The target was RlpA, an endolytic peptidoglycan transglycosylase from bacteria, an enzyme that cuts the glycan strands of the cell wall. The binder was a nanobody, a single antibody domain of 125 residues that reaches its target mainly through three loops, CDR1, CDR2 and CDR3. No one made or tested any of these proteins: every structure and every verdict on binding below is a computer prediction. Residues are numbered sequentially along each chain, not by an antibody scheme.

Target sequence (RlpA): MRLILLTLLSLTLTACSTFGPGSSDEGLASYYGSRHHGKKTASGEPFNQYALTAAHRTLPFGSKVRVTNLRNNKSVVVRINDRGPHVRKRIIDLSFQAAKDLDMLHDGVAPVRLQPLN

Starting nanobody sequence: EVQLVESGGGLVEAGGSLRLSCVASGLTSDDYSMAWFRQVPGQEREFVSHIIWGHKYTYYADSVKGRFTISRDNAKNAMYLQMNELKPDDTAVYYCAAVVGLGYKFSDPENYDFWGQGTQVTVSS

Here is the predicted structure of the unmutated complex.
């Protein structure tokens, strides 16, 4: 029940730290290796590791998504141009540039929250 | 076949500097990572620094940040660790390590497939 989140929002401006794990918009992000650069994505667009793009299982190609790294609260907006990942708990595969902007390259994977932007 | 050969260890006074080298052969991809680890006898290997080769991305353990600099030379296929302001606590065997691919926790020695022989660094007070 989301009563706890509503209570924290009404009492303080610092309620964001109560996000629960395991929601459908939270999961692990990883990123592509450089050998994928130039290869065709599922959208037909060549993968460009320096562009802000990502793979997602179901979001429409061309969708913009804000990705927030939950370890450091950095965010980046990516465009969906590929499909995957198909590994349990991983919900998005980022371009190298997006992962760099999230400061997650050292960790390899990061817990993230996704916010589709209409 | 991947081979890593370290050099540059030795004895140095506290406050001094030393430069370690790791020459790599057999790495054929721009998406590999190389790292320095160090080990004191009876302790587990400690992460020092890593570099993602194709992207010049570098990262440092807090204990060495600001004193150590990792770098590369593509022409020589070599990685370096410049160690400045050395302290007795930096005394250890230093190891070069490599892995092909990205998406690893690079501070975890279990994620590296290739290792050098180690080079001793001794910092006297």

In the starting model, the binder sat on a patch built from the target's Tyr31 to Arg35, Gln49, Phe96, Lys100 and the stretch from Asp103 to Val109. Binder Asp31, in CDR1, packed on the target's Ser34 and formed a salt bridge with Arg35. CDR2 supplied most of the rest: His50 and Tyr59 lay against the target's His106, Ile52 and Tyr57 against Leu105, and His55 hydrogen-bonded to Gln49 while packing on Tyr50 and Phe96. Framework Phe47 also packed on His106. In CDR3, Leu102 covered the target's Tyr31 and Gly33, while Tyr104 and Phe106 made backbone-to-backbone hydrogen bonds with Gly108 and His106; the Phe106 ring packed on His106 too. This design was the first incumbent.

## Trial 1: positions 31 and 103

The edits were aspartate 31 to phenylalanine and glycine 103 to serine. Asp31 held the salt bridge to the target's Arg35; Gly103, in CDR3, only grazed Tyr31, Gly108 and Val109.

Aspartate 31 to phenylalanine with glycine 103 to serine, predicted call: worse. The incumbent stayed. The model did not settle on a placement for either new residue. A likely reason is that phenylalanine has no charge with which to answer the arginine, though the serine may have contributed.

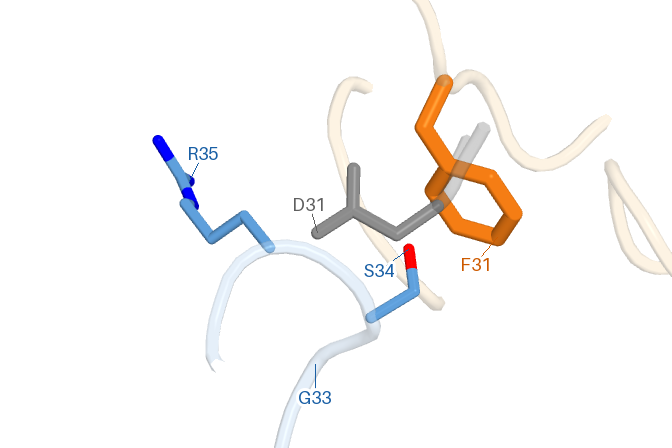
Close-up of aspartate 31 to phenylalanine, laid onto the earlier design's pose, with the old side chain in gray, the new one in orange and the target's Gly33, Ser34 and Arg35 in blue. Only one of the repeated predictions is pictured each time, with dashes for its possible hydrogen bonds; some don't hold up in repeat predictions, and the text doesn't count them.

## Trial 2: positions 59 and 103

The edits were tyrosine 59 to glutamine and, again, glycine 103 to serine. Tyr59, in CDR2, laid its ring on the target's His106; Gly103 made only its light contacts.

Predicted affinity class for the pair: compromised. The incumbent stayed. Neither replacement was placed with confidence, so the contacts cannot explain the result. One inference is that glutamine, lacking an aromatic ring, was a poorer partner for the histidine.

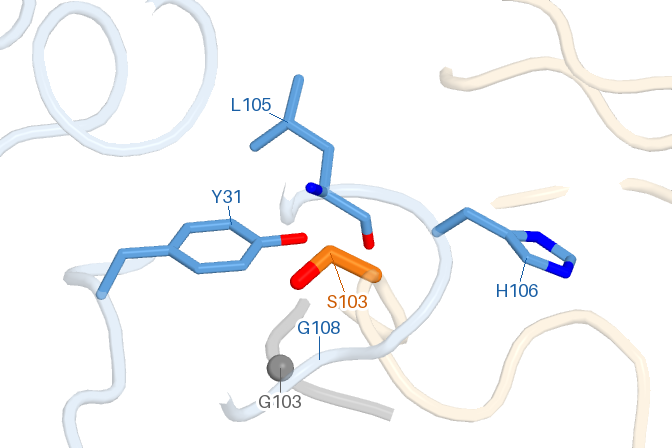
Close-up of glycine 103 to serine, laid onto the earlier design's pose, with the target's Tyr31, Leu105, His106 and Gly108.

## Trial 3: positions 59 and 103 again

Consider tyrosine 59 to asparagine together with glycine 103 to leucine. The first again replaced the ring on the target's His106, this time with a shorter polar side chain; the second put a bulky greasy one where glycine had skimmed Tyr31, Gly108 and Val109.

Relative to the incumbent, the predicted affinity of this binder for the target was lowered, and the incumbent stayed. The modelled position of both residues was uncertain. Added bulk at 103 may have crowded a close approach, but the trial could not separate that from the loss of the tyrosine.

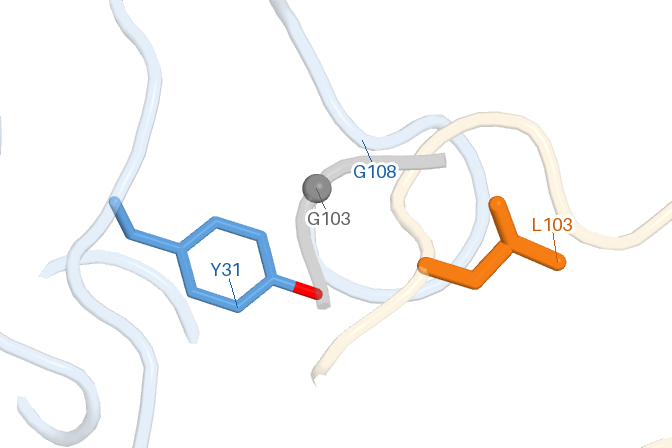
Close-up of glycine 103 to leucine, laid onto the earlier design's pose, with the target's Tyr31 and Gly108.

## Trial 4: positions 57 and 104

The edits were tyrosine 57 to leucine and tyrosine 104 to methionine. Tyr57, in CDR2, packed on the target's Leu105. Tyr104, in CDR3, met Gly108 through its backbone, a bond that does not directly depend on the side chain.

Predicted engagement of the target by the double variant waned. The incumbent stayed. No dependable contacts emerged for either new residue. Both edits removed an aromatic ring, which may have cost contact surface, but which one mattered more is unknown.

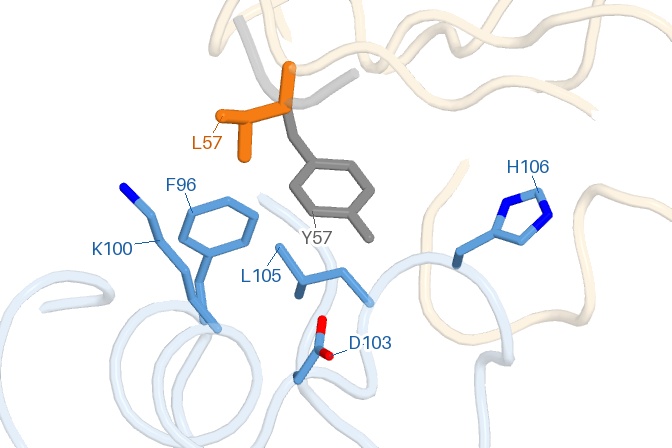
Close-up of tyrosine 57 to leucine, with the target's Phe96, Lys100, Asp103, Leu105 and His106.

## Trial 5: positions 31 and 59

The edits were aspartate 31 to serine and tyrosine 59 to phenylalanine. The first took away the partner of the target's Arg35; the second kept the ring facing His106 and removed only its hydroxyl.

For this variant, the predicted strength of binding shrank. The incumbent stayed, and the model gave no reliable placement at either position. Serine is polar but uncharged, so the lost salt bridge is a reasonable suspect, as it was for phenylalanine at the same position.

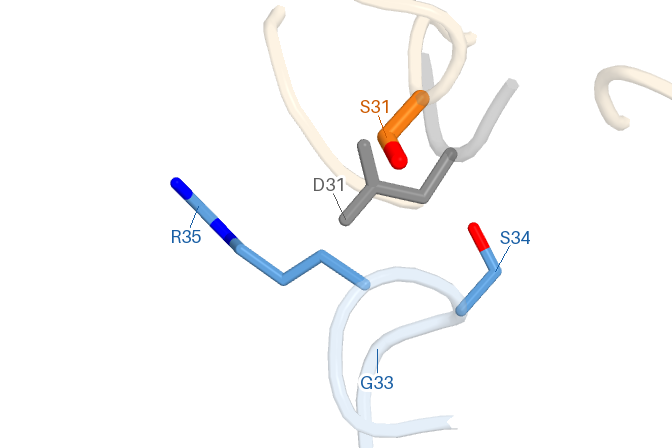
Close-up of aspartate 31 to serine, laid onto the earlier design's pose, with the target's Gly33, Ser34 and Arg35.

## Trial 6: positions 57 and 107

The edits were tyrosine 57 to glycine and serine 107 to arginine. Tyr57 covered the target's Leu105; Ser107, in CDR3, came only lightly against His106.

With both edits applied, binding to the target was presumably reduced. The incumbent stayed. Neither residue's new surroundings could be modelled with confidence. Glycine has no side chain to cover a leucine, which is the simplest inference, though the large, charged arginine came along with it.

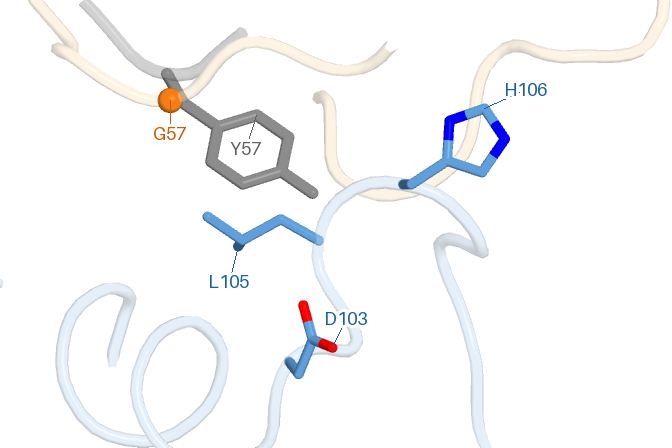
Close-up of tyrosine 57 to glycine, laid onto the earlier design's pose, with the target's Asp103, Leu105 and His106.

## Trial 7: positions 55 and 106

The edits were histidine 55 to phenylalanine and phenylalanine 106 to leucine. His55, in CDR2, hydrogen-bonded to the target's Gln49 and packed on Tyr50 and Phe96. Phe106, in CDR3, packed on His106 and bonded to it backbone to backbone.

Histidine 55 to phenylalanine with phenylalanine 106 to leucine, predicted call: far better. This double variant became the new incumbent. Phe55 now packed on the target's Tyr31, Gly33, Ser34, Gln49 and Phe96, while Leu106 kept the backbone bond but not the packing. A larger, greasier ring probably suited this partly aromatic pocket, though the two edits were not tested apart.

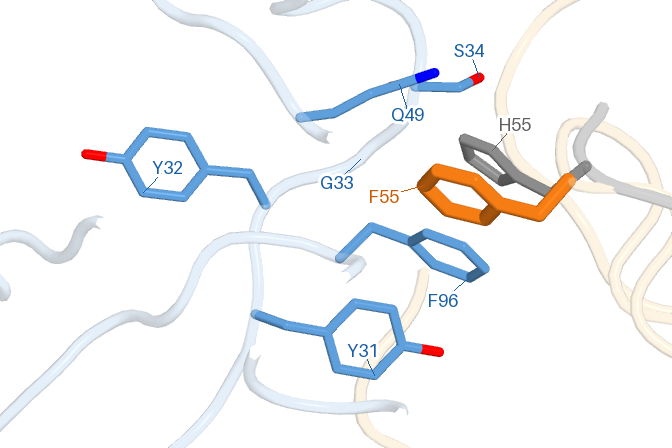
Close-up of histidine 55 to phenylalanine, the old binder laid onto the new pose, with the target's Tyr31, Tyr32, Gly33, Ser34, Gln49 and Phe96.

## Trial 8: positions 103 and 106

The edits were glycine 103 to arginine and leucine 106 to glutamate. In the incumbent, Gly103 skimmed the target's Gly108 and Val109, and Leu106 held its backbone bond to His106.

Predicted affinity class for the pair: severely compromised. The incumbent stayed. Neither charged residue was given a trustworthy position. Two long, charged side chains in a tightly approached stretch of CDR3 may have been hard to accommodate, but the contacts do not show how.

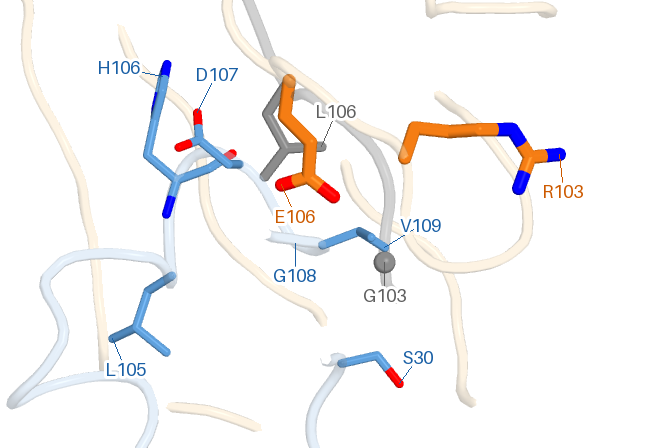
Close-up of leucine 106 to glutamate and glycine 103 to arginine, with the target's Ser30, Leu105, His106, Asp107, Gly108 and Val109.

## Trial 9: positions 55 and 57

Consider phenylalanine 55 to proline together with tyrosine 57 to arginine. Phe55 was the ring lying across the target's Tyr31, Gly33, Ser34, Gln49 and Phe96; Tyr57 packed on Leu105.

Relative to the incumbent, the predicted affinity was lowered by a wide margin. The incumbent stayed. The model could not fix either new residue in place. Two neighboring aromatic side chains had gone at once, and neither proline nor arginine offers a comparable ring, which probably weakened the CDR2 contact.

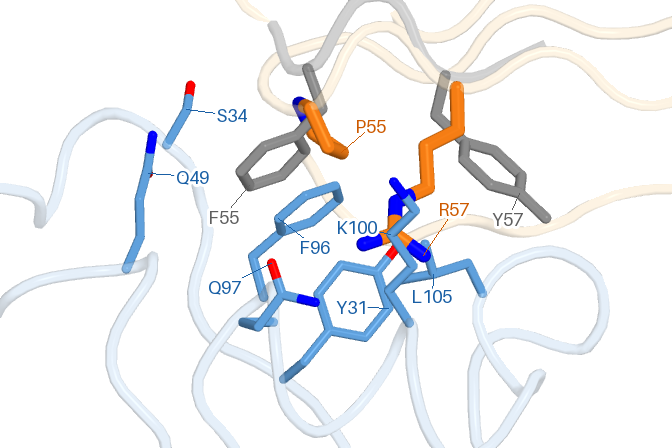
Close-up of phenylalanine 55 to proline and tyrosine 57 to arginine, laid onto the earlier design's pose, with the target's Tyr31, Ser34, Gln49, Phe96, Gln97, Lys100 and Leu105.

## Trial 10: positions 31 and 102

The edits were aspartate 31 to glutamate and leucine 102 to isoleucine. In the incumbent's pose, Asp31 packed on the target's Gly33 and hydrogen-bonded to Ser34, including its backbone, but no longer showed the salt bridge to Arg35. Leu102, in CDR3, packed on Tyr31.

Predicted engagement of the target by this variant intensified, and it became the new incumbent. Glu31 kept the packing on Gly33, its side chain bonded to the backbone of Ser34 and Arg35, and the salt bridge to Arg35 was back. Ile102 still packed on Tyr31. The longer acid probably reached the arginine more easily; any share owed to isoleucine is unresolved.

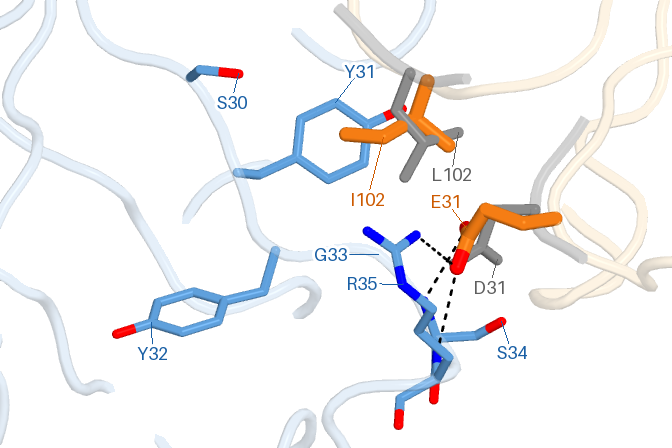
Close-up of aspartate 31 to glutamate and leucine 102 to isoleucine, with the target's Ser30, Tyr31, Tyr32, Gly33, Ser34 and Arg35.

## Trial 11: positions 55 and 56

The edits were phenylalanine 55 to histidine, which restored the starting residue, and lysine 56 to glycine. Phe55 spanned five target residues; Lys56 had no lasting contact with the target.

For this variant, the predicted strength of binding shrank. The incumbent stayed. His55 regained a hydrogen bond to the target's Gln49 but packed only on Ser34 and Phe96, and Gly56 touched nothing steadily. One polar bond apparently did not repay the lost greasy contact, although a contribution from position 56 cannot be excluded.

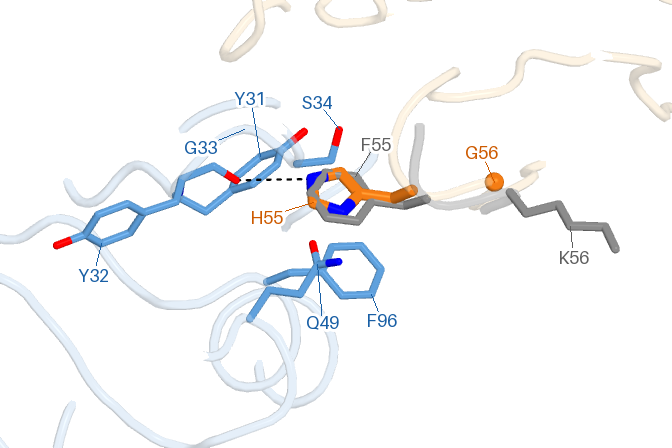
Close-up of phenylalanine 55 to histidine and lysine 56 to glycine, with the target's Tyr31, Tyr32, Gly33, Ser34, Gln49 and Phe96.

## Trial 12: positions 52 and 107

The edits were isoleucine 52 to phenylalanine and serine 107 to aspartate. Ile52, in CDR2, packed on the target's Leu105; Ser107 just met His106.

With both edits applied, binding to the target was presumably reduced. The incumbent stayed. Phe52 made only slight contact with Tyr31 and Leu105, and Asp107 lost its touch on the target. Elsewhere, Gly54 gained a backbone hydrogen bond to Ser34 and Leu106 packed on His106, but His50 stopped packing there. The larger ring probably fitted less snugly than isoleucine.

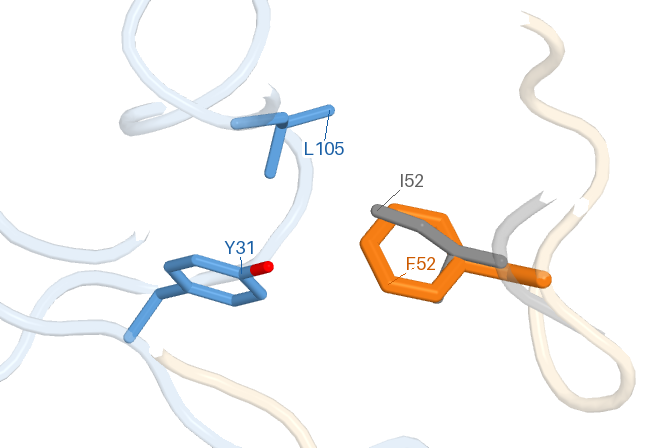
Close-up of isoleucine 52 to phenylalanine, with the target's Tyr31 and Leu105.

## Trial 13: positions 31 and 55

The edits were glutamate 31 to threonine and phenylalanine 55 to isoleucine. Glu31 held the salt bridge to the target's Arg35 and the bonds to the backbone of Ser34 and Arg35; Phe55 covered the pocket around Tyr31 and Phe96.

Glutamate 31 to threonine with phenylalanine 55 to isoleucine, predicted call: far worse. The incumbent stayed. Neither replacement found a convincing pose. The pair removed a charge and an aromatic ring together, and either loss could plausibly have hurt.

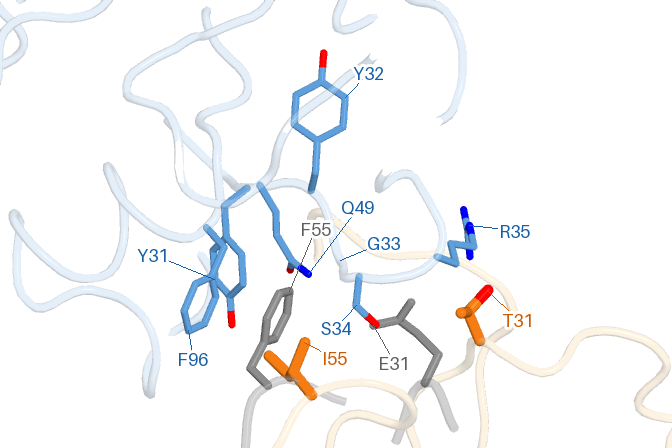
Close-up of phenylalanine 55 to isoleucine and glutamate 31 to threonine, with the target's Tyr31, Tyr32, Gly33, Ser34, Arg35, Gln49 and Phe96.

## Trial 14: positions 54 and 59

The edits were glycine 54 to valine and tyrosine 59 to phenylalanine. Gly54, in CDR2, lightly met the target's Ser34; Tyr59 packed on His106.

Predicted affinity class for the pair: compromised. The incumbent stayed. Val54 packed on Ser34 and Phe59 still packed on His106, yet neighboring Phe55 lost its hold on Tyr31 and Gly33. The bulk of valine may have displaced that ring, so a contact gained at 54 may have been paid for at 55.

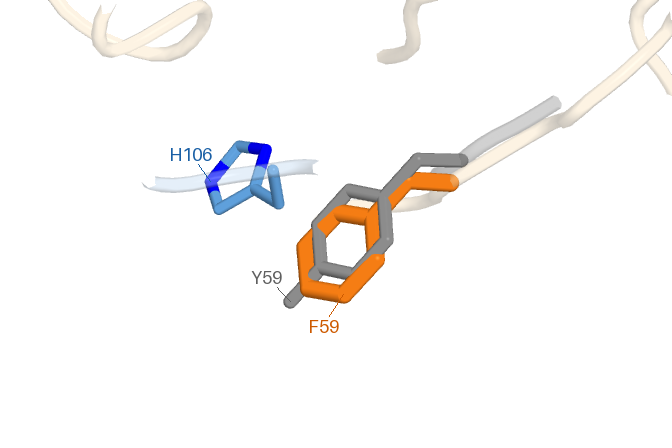
Close-up of tyrosine 59 to phenylalanine, with the target's His106.

## Trial 15: positions 57 and 59

Consider tyrosine 57 to methionine together with tyrosine 59 to glutamine. In the incumbent, Tyr57 packed on the target's Phe96, Lys100 and Leu105, and Tyr59 on His106.

Relative to the incumbent, the predicted affinity was lowered by a wide margin. The incumbent stayed. Both new residues kept the same packing partners, but the whole pose shifted and Phe55 lost Tyr31. The local contacts therefore do not account for the size of the drop; the loss of two rings is only a possible cause.

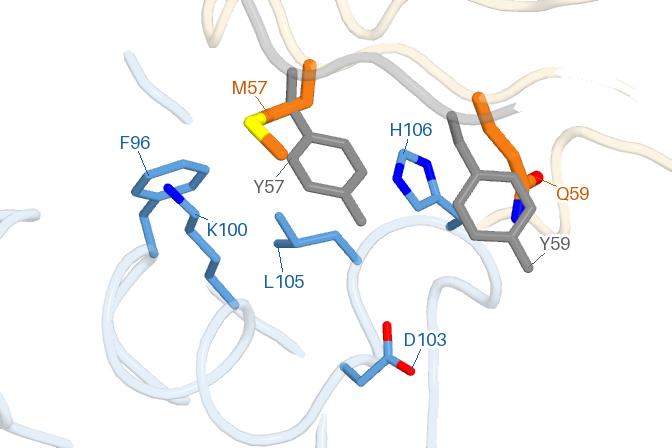
Close-up of tyrosine 57 to methionine and tyrosine 59 to glutamine, with the target's Phe96, Lys100, Asp103, Leu105 and His106.

## Trial 16: positions 55 and 57

The edits were phenylalanine 55 to arginine and tyrosine 57 to aspartate. Phe55 filled the pocket around the target's Tyr31 and Phe96; Tyr57 lay across Phe96, Lys100 and Leu105.

Predicted engagement of the target by this variant waned sharply. The incumbent stayed. The model placed neither residue securely. Aspartate could in principle have attracted Lys100, but any such gain evidently did not offset the rest, perhaps because charged side chains sit poorly against greasy ones.

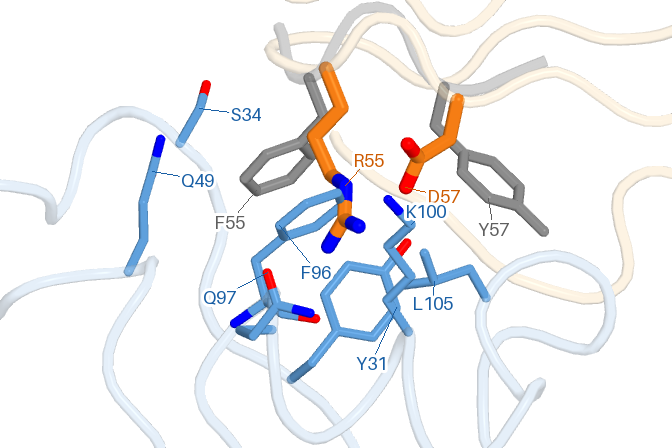
Close-up of phenylalanine 55 to arginine and tyrosine 57 to aspartate, laid onto the earlier design's pose, with the target's Tyr31, Ser34, Gln49, Phe96, Gln97, Lys100 and Leu105.

## The final design and what the target wants

The best design overall was the incumbent from trial 10, which carried four changes from the start: glutamate 31, phenylalanine 55, isoleucine 102 and leucine 106. It was predicted to bind far better than the starting design, with moderate confidence in its modelled interface.

Final nanobody sequence: EVQLVESGGGLVEAGGSLRLSCVASGLTSDEYSMAWFRQVPGQEREFVSHIIWGFKYTYYADSVKGRFTISRDNAKNAMYLQMNELKPDDTAVYYCAAVVGIGYKLSDPENYDFWGQGTQVTVSS

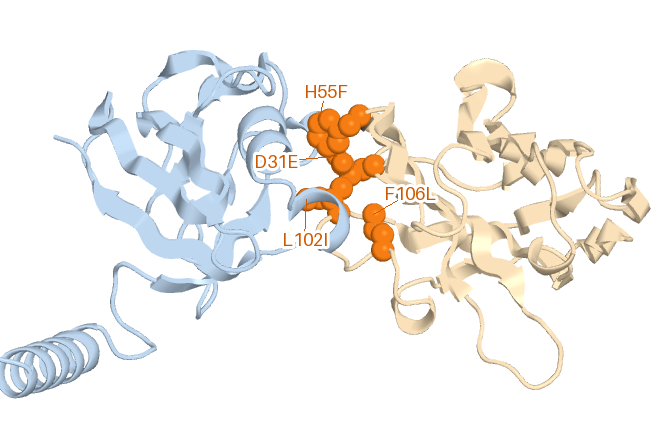
The whole final complex, with the target in pale blue, the binder in pale orange and the side chains that differ from the start shown as orange spheres.

The predictions favor a binder that meets this target with an acid at one edge and aromatic rings across the middle. At position 31, near the target's Arg35, they favor a negative charge, with glutamate in the best design; phenylalanine, serine and threonine all appeared in weaker variants. At position 55, they favor phenylalanine against Tyr31, Gly33, Ser34, Gln49 and Phe96. Histidine, proline, isoleucine and arginine there all accompanied losses.

Tyrosine is the safest choice at 57, over Phe96, Lys100 and Leu105, and at 59, over His106. Every replacement tried at either position came in a losing pair, even those that kept their contacts. Isoleucine 52 suits Leu105, and the one larger ring tried there fared worse. At 102, leucine and isoleucine both packed on Tyr31, so the preference between them is open. At 106, leucine served in the best design, while glutamate fell in a heavily losing pair.

The predictions also advise against filling the glycines at 103 and 54, or placing charge at 107. Since every trial joined two edits, these remain leanings rather than isolated effects. The broadest lesson is to protect the ring at 55 and the acid at 31, and to judge any new contact by what it costs its neighbors.